# Reading a Nanobody Interface, Residue by Residue

The residue that stands out at this site is an arginine: a long, positively charged side chain on a surface made largely of small and apolar residues. A binder here has to suit both characters. The target is annotated as Integron, from Alphaproteobacteria, and the sequence may be only one domain of it. The binder is a nanobody. Structures and outcomes alike are computed here; nothing has been measured.

Target sequence: MFALATLAVALAGPAAQAQQARPVQVGGDGTMDACSGIGQVTGLRPGGDGFLSVRAGPDASRAEVDRLGAGTQLHLCDADGAWLGVVYADDESADCGVTSPVPGRSAYAGPCRSGWVHSRFVNIVAG

Starting nanobody: QVQLQESGGGLVQAGGSLRLSCAASGYTSGIHMTGWYRQAPGKEREFVAAIISGGDTNYADSVKGRFTISRDNAKNTVYLQMNSLKPEDTAVYYCAALVNGDRLQIYWGQGTQVTVSS

Computed backbone of the complex, before any changes:
């Protein structure tokens, strides 16, 4: 009985923590909007899943945290390799707090969703 | 900072071909994605094609099979090969680059006119 509690705690260790989310960075120089433009989900293939996965980090092996349909608009905030760090909401009129300057580069902590998407499926629509 | 210079536009007969060039200068190692956009008079600007730094491409449905985007890394130039041109392809064509420097930023070229006569 009593050994089960200690074993569960010991085995829930570093593998889960090594997969911690990689935050999307916003801002930069303090004078420009925190995210520079708007992208849109495009190029989803009929034979594929029909959605774009949002990942917890800039890597296809990282946890999927959301799924986006074609035409979804995304704030373009960060990049790493072939991946874009994006901020978005279900309601396109929602204020995610990234269309104005912030003092410097920092992890997104606003009210909207954020994560990493493969650039292959994003095109620029404004900015 | 990145500067983009489009070239290669002009007048062409329907069924003809043109190749547009987008030459990039400045902080070109930070370019994440380069795309082509077009705007016809009285219409909204629309996406045409894009190439990301890893080489993957995407196209608007209206140009797929007729247009090809490519990149020459040695020249820091992205090309749009436009074949089987139609009068509906008449527009000002812009290139845009998404650049990852101190922050992610979008830079636009000045545009080049493509006119397809019937």
């Amino acid at each position: 009985m009593f050994a089960l509690a200690t074993l569960a705690v010991a085995l829930a260790g570093p593998a889960a923590q090594a997969q911690q989310a990689r935050p999307v960075q916003v801002g930069g120089d303090g004078t420009m909007d925190a995210c520079s433009g708007i992208g849109q989900v495009t190029g989803l293939r009929p034979g594929g899943d029909g959605f774009l996965s949002v990942r917890a980090g800039p890597d296809a092996s990282r946890a999927e945290v959301d799924r986006l349909g074609a035409g979804t608009q995304l704030h373009l905030c960060d990049a790493d390799g072939a991946w874009l760090g994006v901020v978005y909401a279900d309601d396109e009129s929602a204020d995610c707090g990234v269309t104005s300057p912030v003092p410097g580069r920092s992890a997104y902590a606003g009210p909207c969703r954020s994560g990493w998407v493969h650039s292959r499926f994003v095109n620029i629509v404004a900015g | 900072q990145v500067q983009l210079q489009e070239s290669g536009g002009g007048l062409v007969q329907a069924g003809g071909s043109l190749r547009l060039s987008c030459a990039a200068s400045g902080y070109t190692s930070g370019i994440h994605m380069t795309g082509w956009y077009r705007q016809a008079p009285g219409k909204e600007r629309e996406f045409v094609a894009a190439i990301i730094s890893g080489g993957d491409t995407n196209y608007a449905d209206s140009v797929k099979g007729r247009f090809t985007i490519s990149r020459d890394n040695a020249k820091n130039t992205v090309y749009l090969q436009m074949n089987s041109l139609k009068p509906e392809d008449t527009a000002v064509y812009y290139c845009a680059a998404l650049v990852n420097g101190d922050r992610l930023q979008i830079y636009w070229g000045q545009g080049t006119q493509v006119t397809v006569s019937s």

The arginine is the target's Arg120. In the starting model, the binder's Asp56 and its CDR2 loop lie beside it. CDR1 places His32 among Ala79, Ala82, Leu84 and Ser119, while CDR3 runs along Leu76, Cys77 and Asp78. Each round changes the reference, meaning the best design so far.

## CDR3 on the strand, CDR2 at the arginine

Round 1 puts tryptophan in place of Leu104 in CDR3. The leucine packs against the target's Leu76, Cys77 and Asp78, and its backbone hydrogen-bonds to Ser36. Prediction: this substitution in the binder greatly weakens binding to the target. The model no longer settles on a reliable arrangement, perhaps because the side chain is too bulky for this spot. The starting design remains the reference.

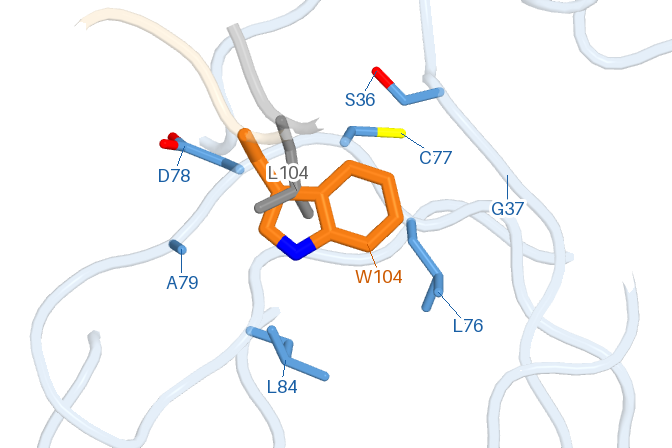
Tryptophan in place of Leu104, with the old side chain gray, the new one orange and target residues including Ser36, Leu76, Cys77 and Asp78 blue. Dashes in these pictures mark polar contacts in a single prediction; only those that persist from model to model count as bonds in the text.

Round 2 moves to CDR2, with glutamate in place of Asp56, which packs against the target's Arg120. With this substitution, predicted contact with the target should persist essentially unchanged. Glu56 still lies against Arg120 and adds a hydrogen bond to His118. The negative charge is kept, which may be why little shifts. The reference stays.

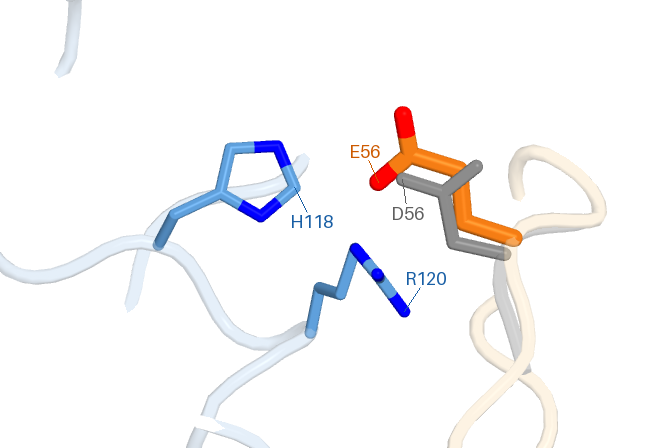
Glutamate in place of Asp56, with the target's His118 and Arg120.

Round 3 returns to Leu104 and its contacts with Ser36, Leu76, Cys77 and Asp78, now with threonine. Swapped into the reference, threonine is predicted to impair binding severely. No dependable interface is modelled. Threonine is smaller and more polar than leucine, so it probably fills an apolar contact poorly. The reference is unchanged.

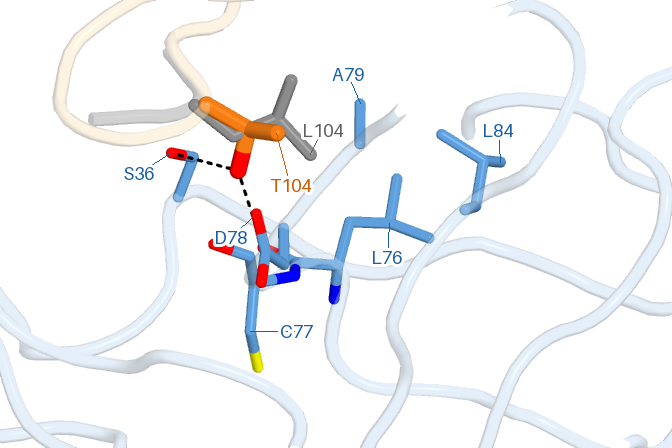
Threonine in place of Leu104, with the target's Ser36, Leu76, Cys77, Asp78, Ala79 and Leu84.

Round 4 tries arginine at the same position, replacing the same leucine contacts. Applied to the reference, it strongly disfavors binding in the prediction. Once more the modelled complex is too uncertain to read contacts from. A long, charged side chain is a likely mismatch where leucine packs. The starting design is kept.

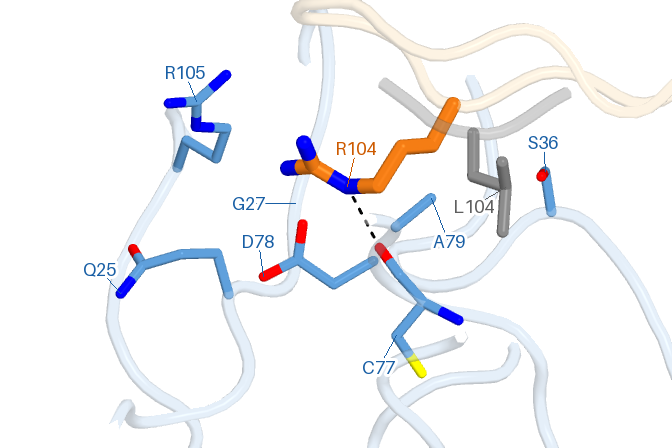
Arginine in place of Leu104, with nearby target residues including Ser36, Cys77, Asp78 and Arg105.

## CDR2 and CDR1 around Ala82

Round 5 places aspartate at Gly54 in CDR2, where the glycine has no steady contact with the target. Prediction: this substitution in the binder strengthens binding to the target. Asp54 packs against Ala82, and the neighboring Ile52 gains contacts with Ala82 and Arg120. Glycine has no side chain to offer, so the added contact is a plausible source of the gain. Asp54 is carried forward in the new reference.

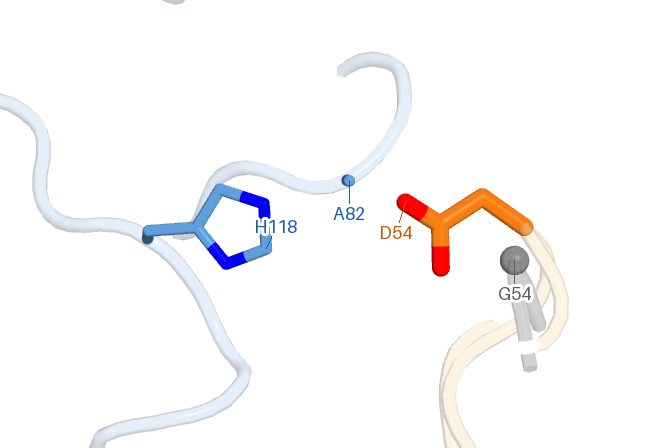
Aspartate in place of Gly54, with the target's Ala82 and His118.

Round 6 replaces His32 in CDR1 with glutamine. The histidine packs against Ala79, Ala82, Leu84 and Ser119, and hydrogen-bonds to Ser119 and to the backbone of Gly81. With glutamine here, predicted contact with the target should weaken. Gln32 keeps only Ala79, and the binder's Leu98 loses Leu76. In this setting, glutamine apparently fails to recover the histidine's broad contact. The Asp54 design remains the reference.

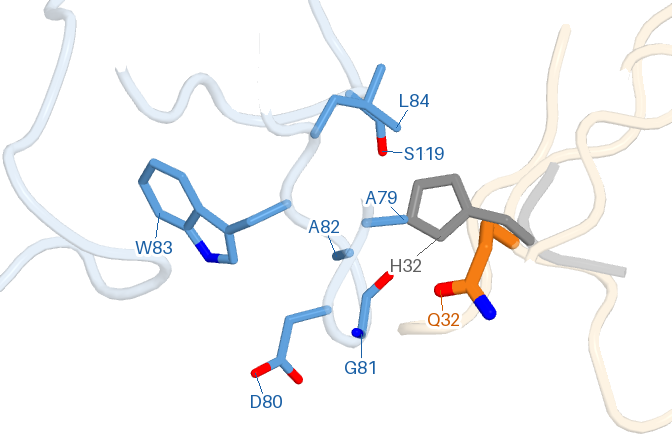
Glutamine in place of His32, with target residues including Ala79, Gly81, Ala82, Leu84 and Ser119.

Round 7 puts phenylalanine in place of Asn100 in CDR3, which packs against Ala79 and hydrogen-bonds to its backbone. Swapped into the reference, the change is predicted not to alter binding appreciably. Phe100 still packs on Ala79 and reaches Arg105. Added aromatic packing may offset the lost hydrogen bond. The reference holds.

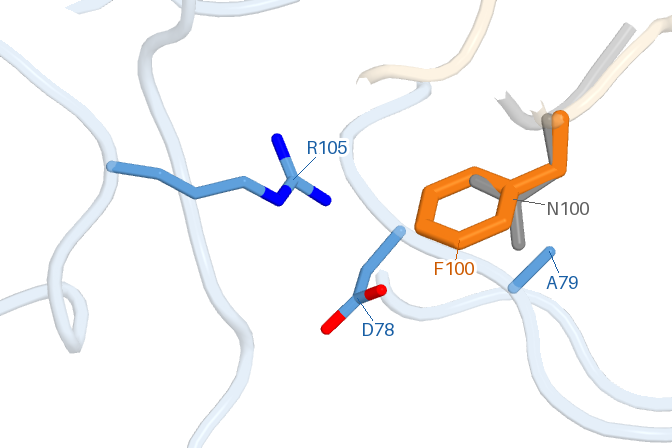
Phenylalanine in place of Asn100, with the target's Asp78, Ala79 and Arg105.

Round 8 puts threonine in place of Asp56, now modelled in a salt bridge with Arg120. Applied to the reference, the substitution is predicted to be binding-neutral. Thr56 makes only slight contact with His118 and Arg120. The salt bridge therefore seems to contribute little on balance, perhaps because it is exposed to water. The reference does not move.

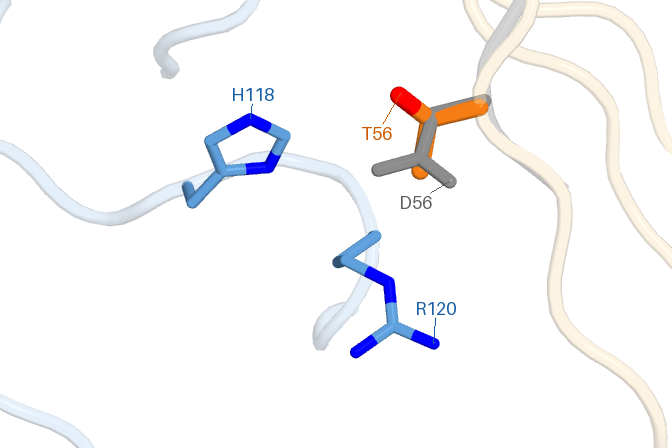
Threonine in place of Asp56, with the target's His118 and Arg120.

## CDR2 and CDR3 together

Round 9 combines tyrosine in place of Asp56, arginine in place of Asp102 and valine in place of Leu104. Asp56 has its salt bridge with Arg120, Asp102 lightly touches Gly27 and Arg105, and Leu104 has its usual strand contacts. Prediction: together, these substitutions in the binder weaken binding to the target. Val104 keeps every listed leucine contact, Tyr56 packs on His118, and the backbone of Arg102 hydrogen-bonds to Arg105. However, His32 loses its packing on Ala79, Leu84 and Ser119, which may account for the drop. No single change can be blamed, and none is kept.

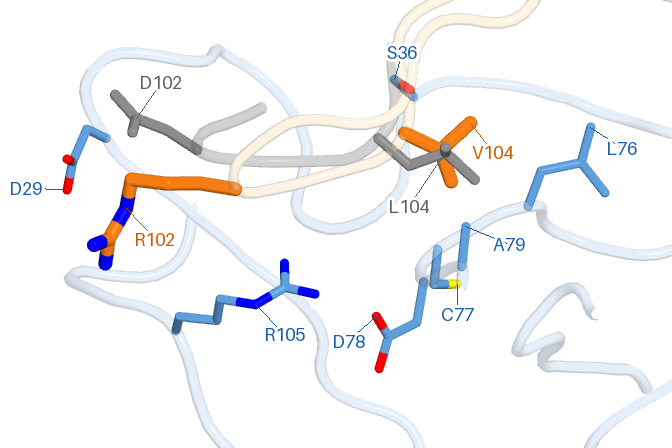
Valine in place of Leu104 and arginine in place of Asp102, with target residues including Ser36, Leu76, Cys77, Asp78 and Arg105.

Round 10 puts arginine in place of Thr57, which only grazes the target's Arg120. With this substitution, predicted contact with the target should persist much as before. The new hydrogen bond to Arg120 comes from the backbone of residue 57, so the longer side chain probably adds little. The reference stands.

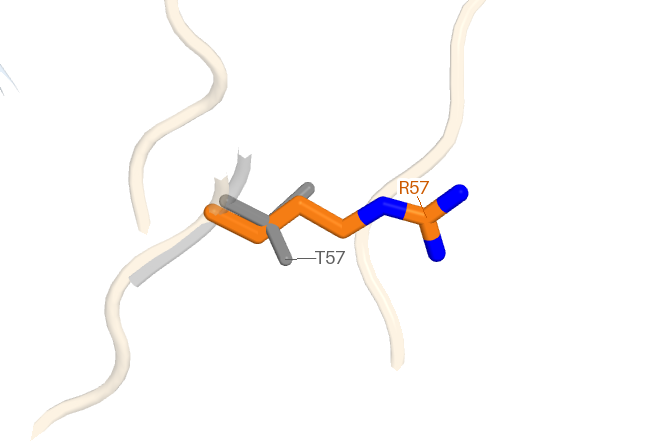
Arginine in place of Thr57, with no target residue close enough to be drawn.

Round 11 combines glutamate in place of Ile52, valine in place of Asn58 and glutamine in place of Leu104. Ile52 packs on Ala82, Ser119 and Arg120; Asn58 packs on Arg120 and hydrogen-bonds to its backbone; Leu104 holds the strand. Swapped into the reference, the trio is predicted to impair binding severely, leaving no trustworthy interface. Polar glutamine at the leucine position is one plausible cause, but the three are not separated. The Asp54 design continues.

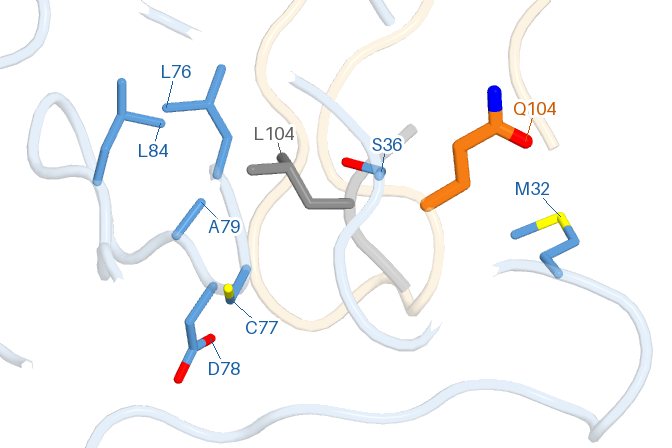
Glutamine in place of Leu104, with target residues including Ser36, Leu76, Cys77, Asp78 and Leu84.

## CDR1 and CDR2 side by side

Round 12 puts glutamine in place of Met33 in CDR1, which makes only light contact with Ser119 and Val122. Applied to the reference, the substitution favors binding in the prediction. Gln33 hydrogen-bonds to Ser119 and to the backbones of Ser119 and Val122. Nearby, Asp54 gains a hydrogen bond to His118, while Asp56 exchanges its salt bridge for packing on His118. A polar amide likely suits this spot better than methionine. Gln33 joins Asp54 in the reference.

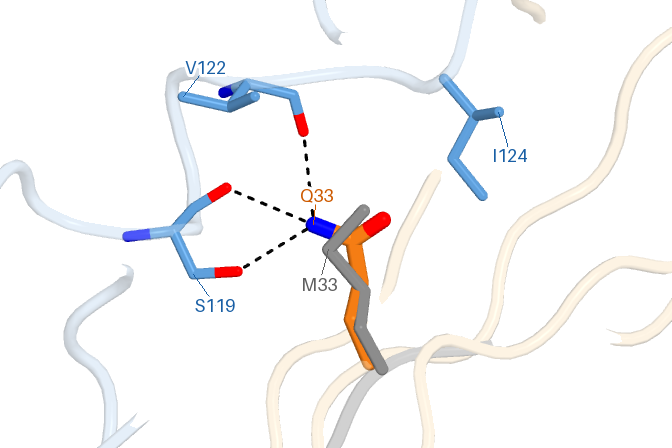
Glutamine in place of Met33, with the target's Ser119, Val122 and Ile124.

Round 13 tests methionine in place of Asp54, which packs on Ala82 and hydrogen-bonds to His118. Prediction: this substitution in the binder sharply weakens binding to the target. Met54 has no steady contact, and hydrogen bonds from His32 and Gln33 to Ser119 also disappear. Methionine cannot replace aspartate's charged, polar group, though that alone may not explain so large a fall. Asp54 stays.

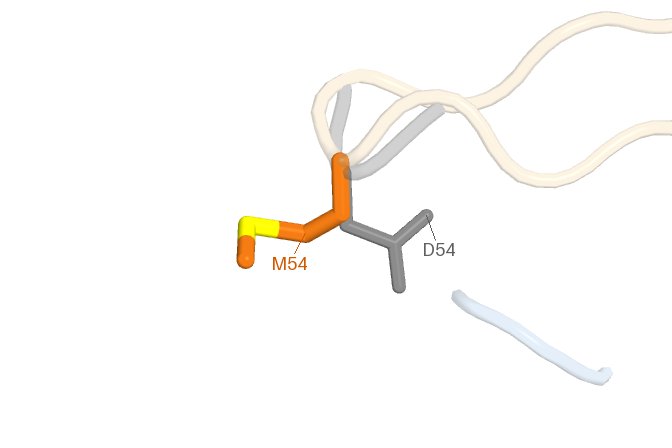
Methionine in place of Asp54, the old binder laid onto the new pose, with no target residue close enough to be drawn.

Round 14 combines glutamine in place of His32, valine in place of Ile52 and asparagine in place of Ser53. His32 has its wide set of contacts, Ile52 packs on Ala82, Ser119 and Arg120, and Ser53 barely meets Gly81 and Ala82. With all three in place, predicted contact with the target should strengthen. Gln32 now hydrogen-bonds to Ser119 and to the backbones of Gly81 and Ala82, and packs on Leu84. Val52 keeps the isoleucine's contacts, and Asn53 hydrogen-bonds to the backbone of Gly81. The added polar contacts may explain the gain, but the credit is shared: glutamine alone at 32 did worse in an earlier reference. All three are carried forward.

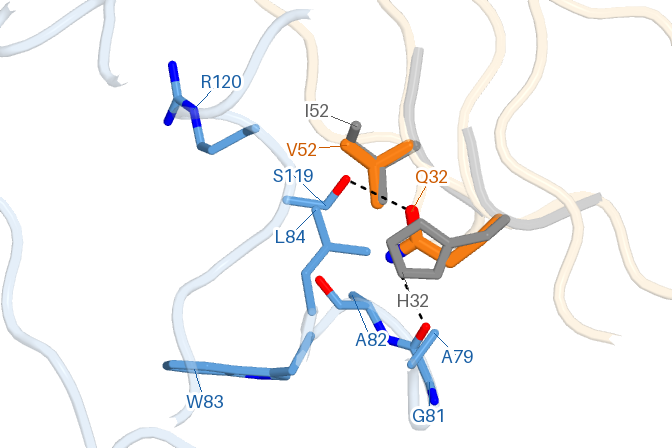
Glutamine in place of His32 and valine in place of Ile52, with target residues including Gly81, Ala82, Leu84, Ser119 and Arg120.

## CDR3 beyond the strand, and back to the arginine

Round 15 puts phenylalanine in place of Ile106, which packs on Ile124 and Gly127. Swapped into the reference, the change is predicted to impair binding. Phe106 also touches Gly37, Leu76 and Ala126, yet two hydrogen bonds vanish: one from the backbone of Asp102 to Arg105, the other from Trp108 to the backbone of Gly127. The larger ring may disturb its neighbors. Ile106 is retained.

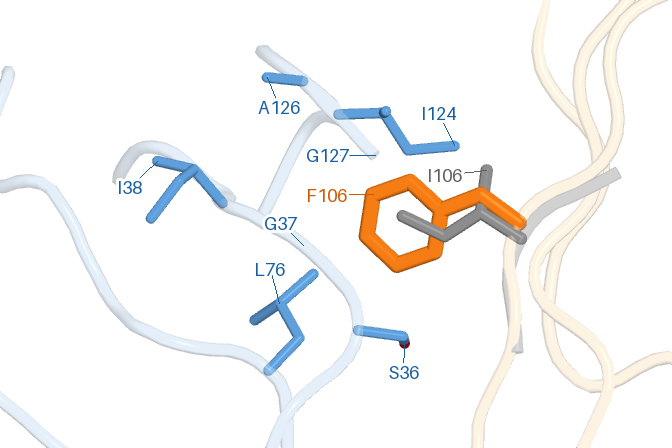
Phenylalanine in place of Ile106, with target residues including Gly37, Leu76, Ile124, Ala126 and Gly127.

Round 16 combines asparagine in place of Asp54, arginine in place of Leu104 and phenylalanine in place of Ile106. These replace the Ala82 and His118 contacts, the strand contacts, and the packing on Ile124 and Gly127. Applied to the reference, the set strongly disfavors binding in the prediction, with no interface clear enough to interpret. Arginine at 104 had the same effect alone, so its charge may suffice here; asparagine's share is unknown. The reference is untouched.

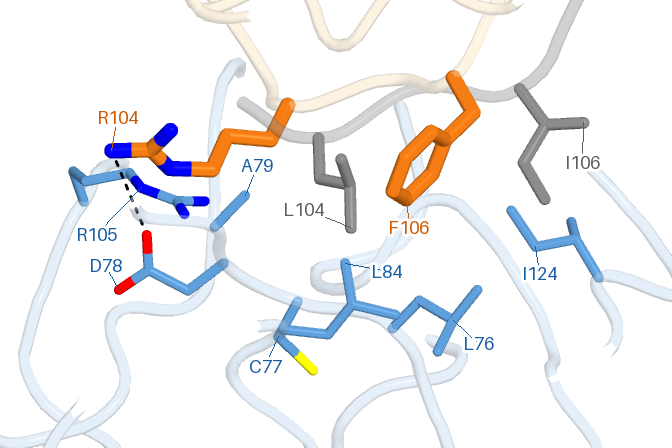
Arginine in place of Leu104 and phenylalanine in place of Ile106, with target residues including Leu76, Cys77, Asp78 and Ile124.

Round 17 combines isoleucine in place of Val52, arginine in place of Asn53 and asparagine in place of Arg103. Val52 packs on Ala82, Ser119 and Arg120; Asn53 hydrogen-bonds to the backbone of Gly81; Arg103 hydrogen-bonds to Ser36 and the backbone of Asp33. Prediction: together, these substitutions in the binder sharply weaken binding to the target. Ile52 loses Ala82, Arg53 finds no steady partner, and Asn103 makes only faint contacts. Gln32 also loses Gly81, Ala82 and Leu84. Asparagine is shorter than arginine and uncharged, a possible factor, but the causes cannot be separated. The reference persists.

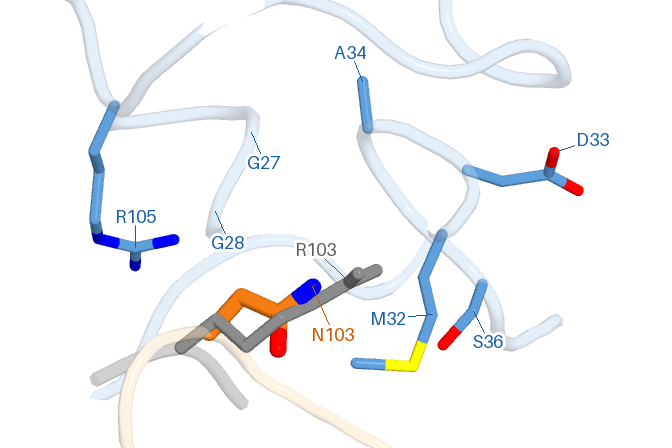
Asparagine in place of Arg103, with target residues including Gly27, Met32, Asp33, Ser36 and Arg105.

Round 18 puts aspartate in place of Asn58, which hydrogen-bonds to the backbone of Arg120. With this substitution, predicted contact with the target should persist at about the same strength. Asp58 packs on Arg120 and forms a salt bridge with it. One polar contact seems to replace another without net benefit. Asn58 is kept.

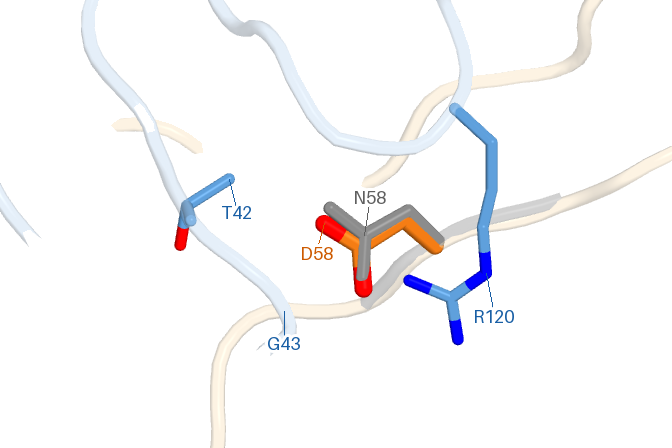
Aspartate in place of Asn58, with the target's Thr42, Gly43 and Arg120.

The best design overall is therefore the reference from round 14, carrying Gln32, Gln33, Val52, Asn53 and Asp54. It is predicted to be far better than the starting nanobody.

Final nanobody: QVQLQESGGGLVQAGGSLRLSCAASGYTSGIQQTGWYRQAPGKEREFVAAIVNDGDTNYADSVKGRFTISRDNAKNTVYLQMNSLKPEDTAVYYCAALVNGDRLQIYWGQGTQVTVSS

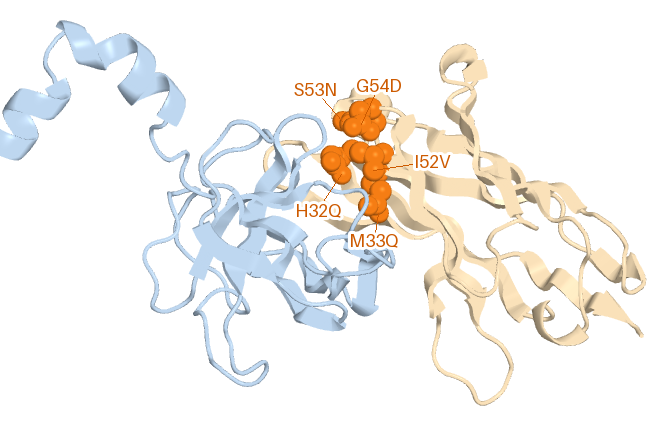
The whole final complex, target pale blue and binder pale orange, with side chains that differ from the start shown as orange spheres.

## What this target wants from a binder

The predictions favor an aliphatic anchor at binder position 104, against Leu76, Cys77 and Asp78. Leucine is the best supported choice; valine keeps its contacts but was tried only in a weaker combination. Tryptophan, threonine and arginine are each predicted to fail there. At position 106, isoleucine is preferred to phenylalanine, even though the ring touches more residues.

Around Gly81, Ser119 and Val122, the predictions favor side chains that can hydrogen-bond. Glutamine at 33 is supported on its own. Glutamine at 32 and asparagine at 53 are supported only together with valine at 52, and glutamine at 32 depends on its setting. Aspartate at 54, near Ala82 and His118, is preferred to both glycine and methionine.

Arg120 is conspicuous but forgiving. Position 56 accepts aspartate, glutamate or threonine, and position 58 accepts asparagine or aspartate, with little predicted difference, so an extra salt bridge there is no sure route to improvement. Arginine at 103 is worth keeping, since its one replacement came in a failed combination, though its own importance remains unproven. Above all, avoid polar or oversized side chains at 104.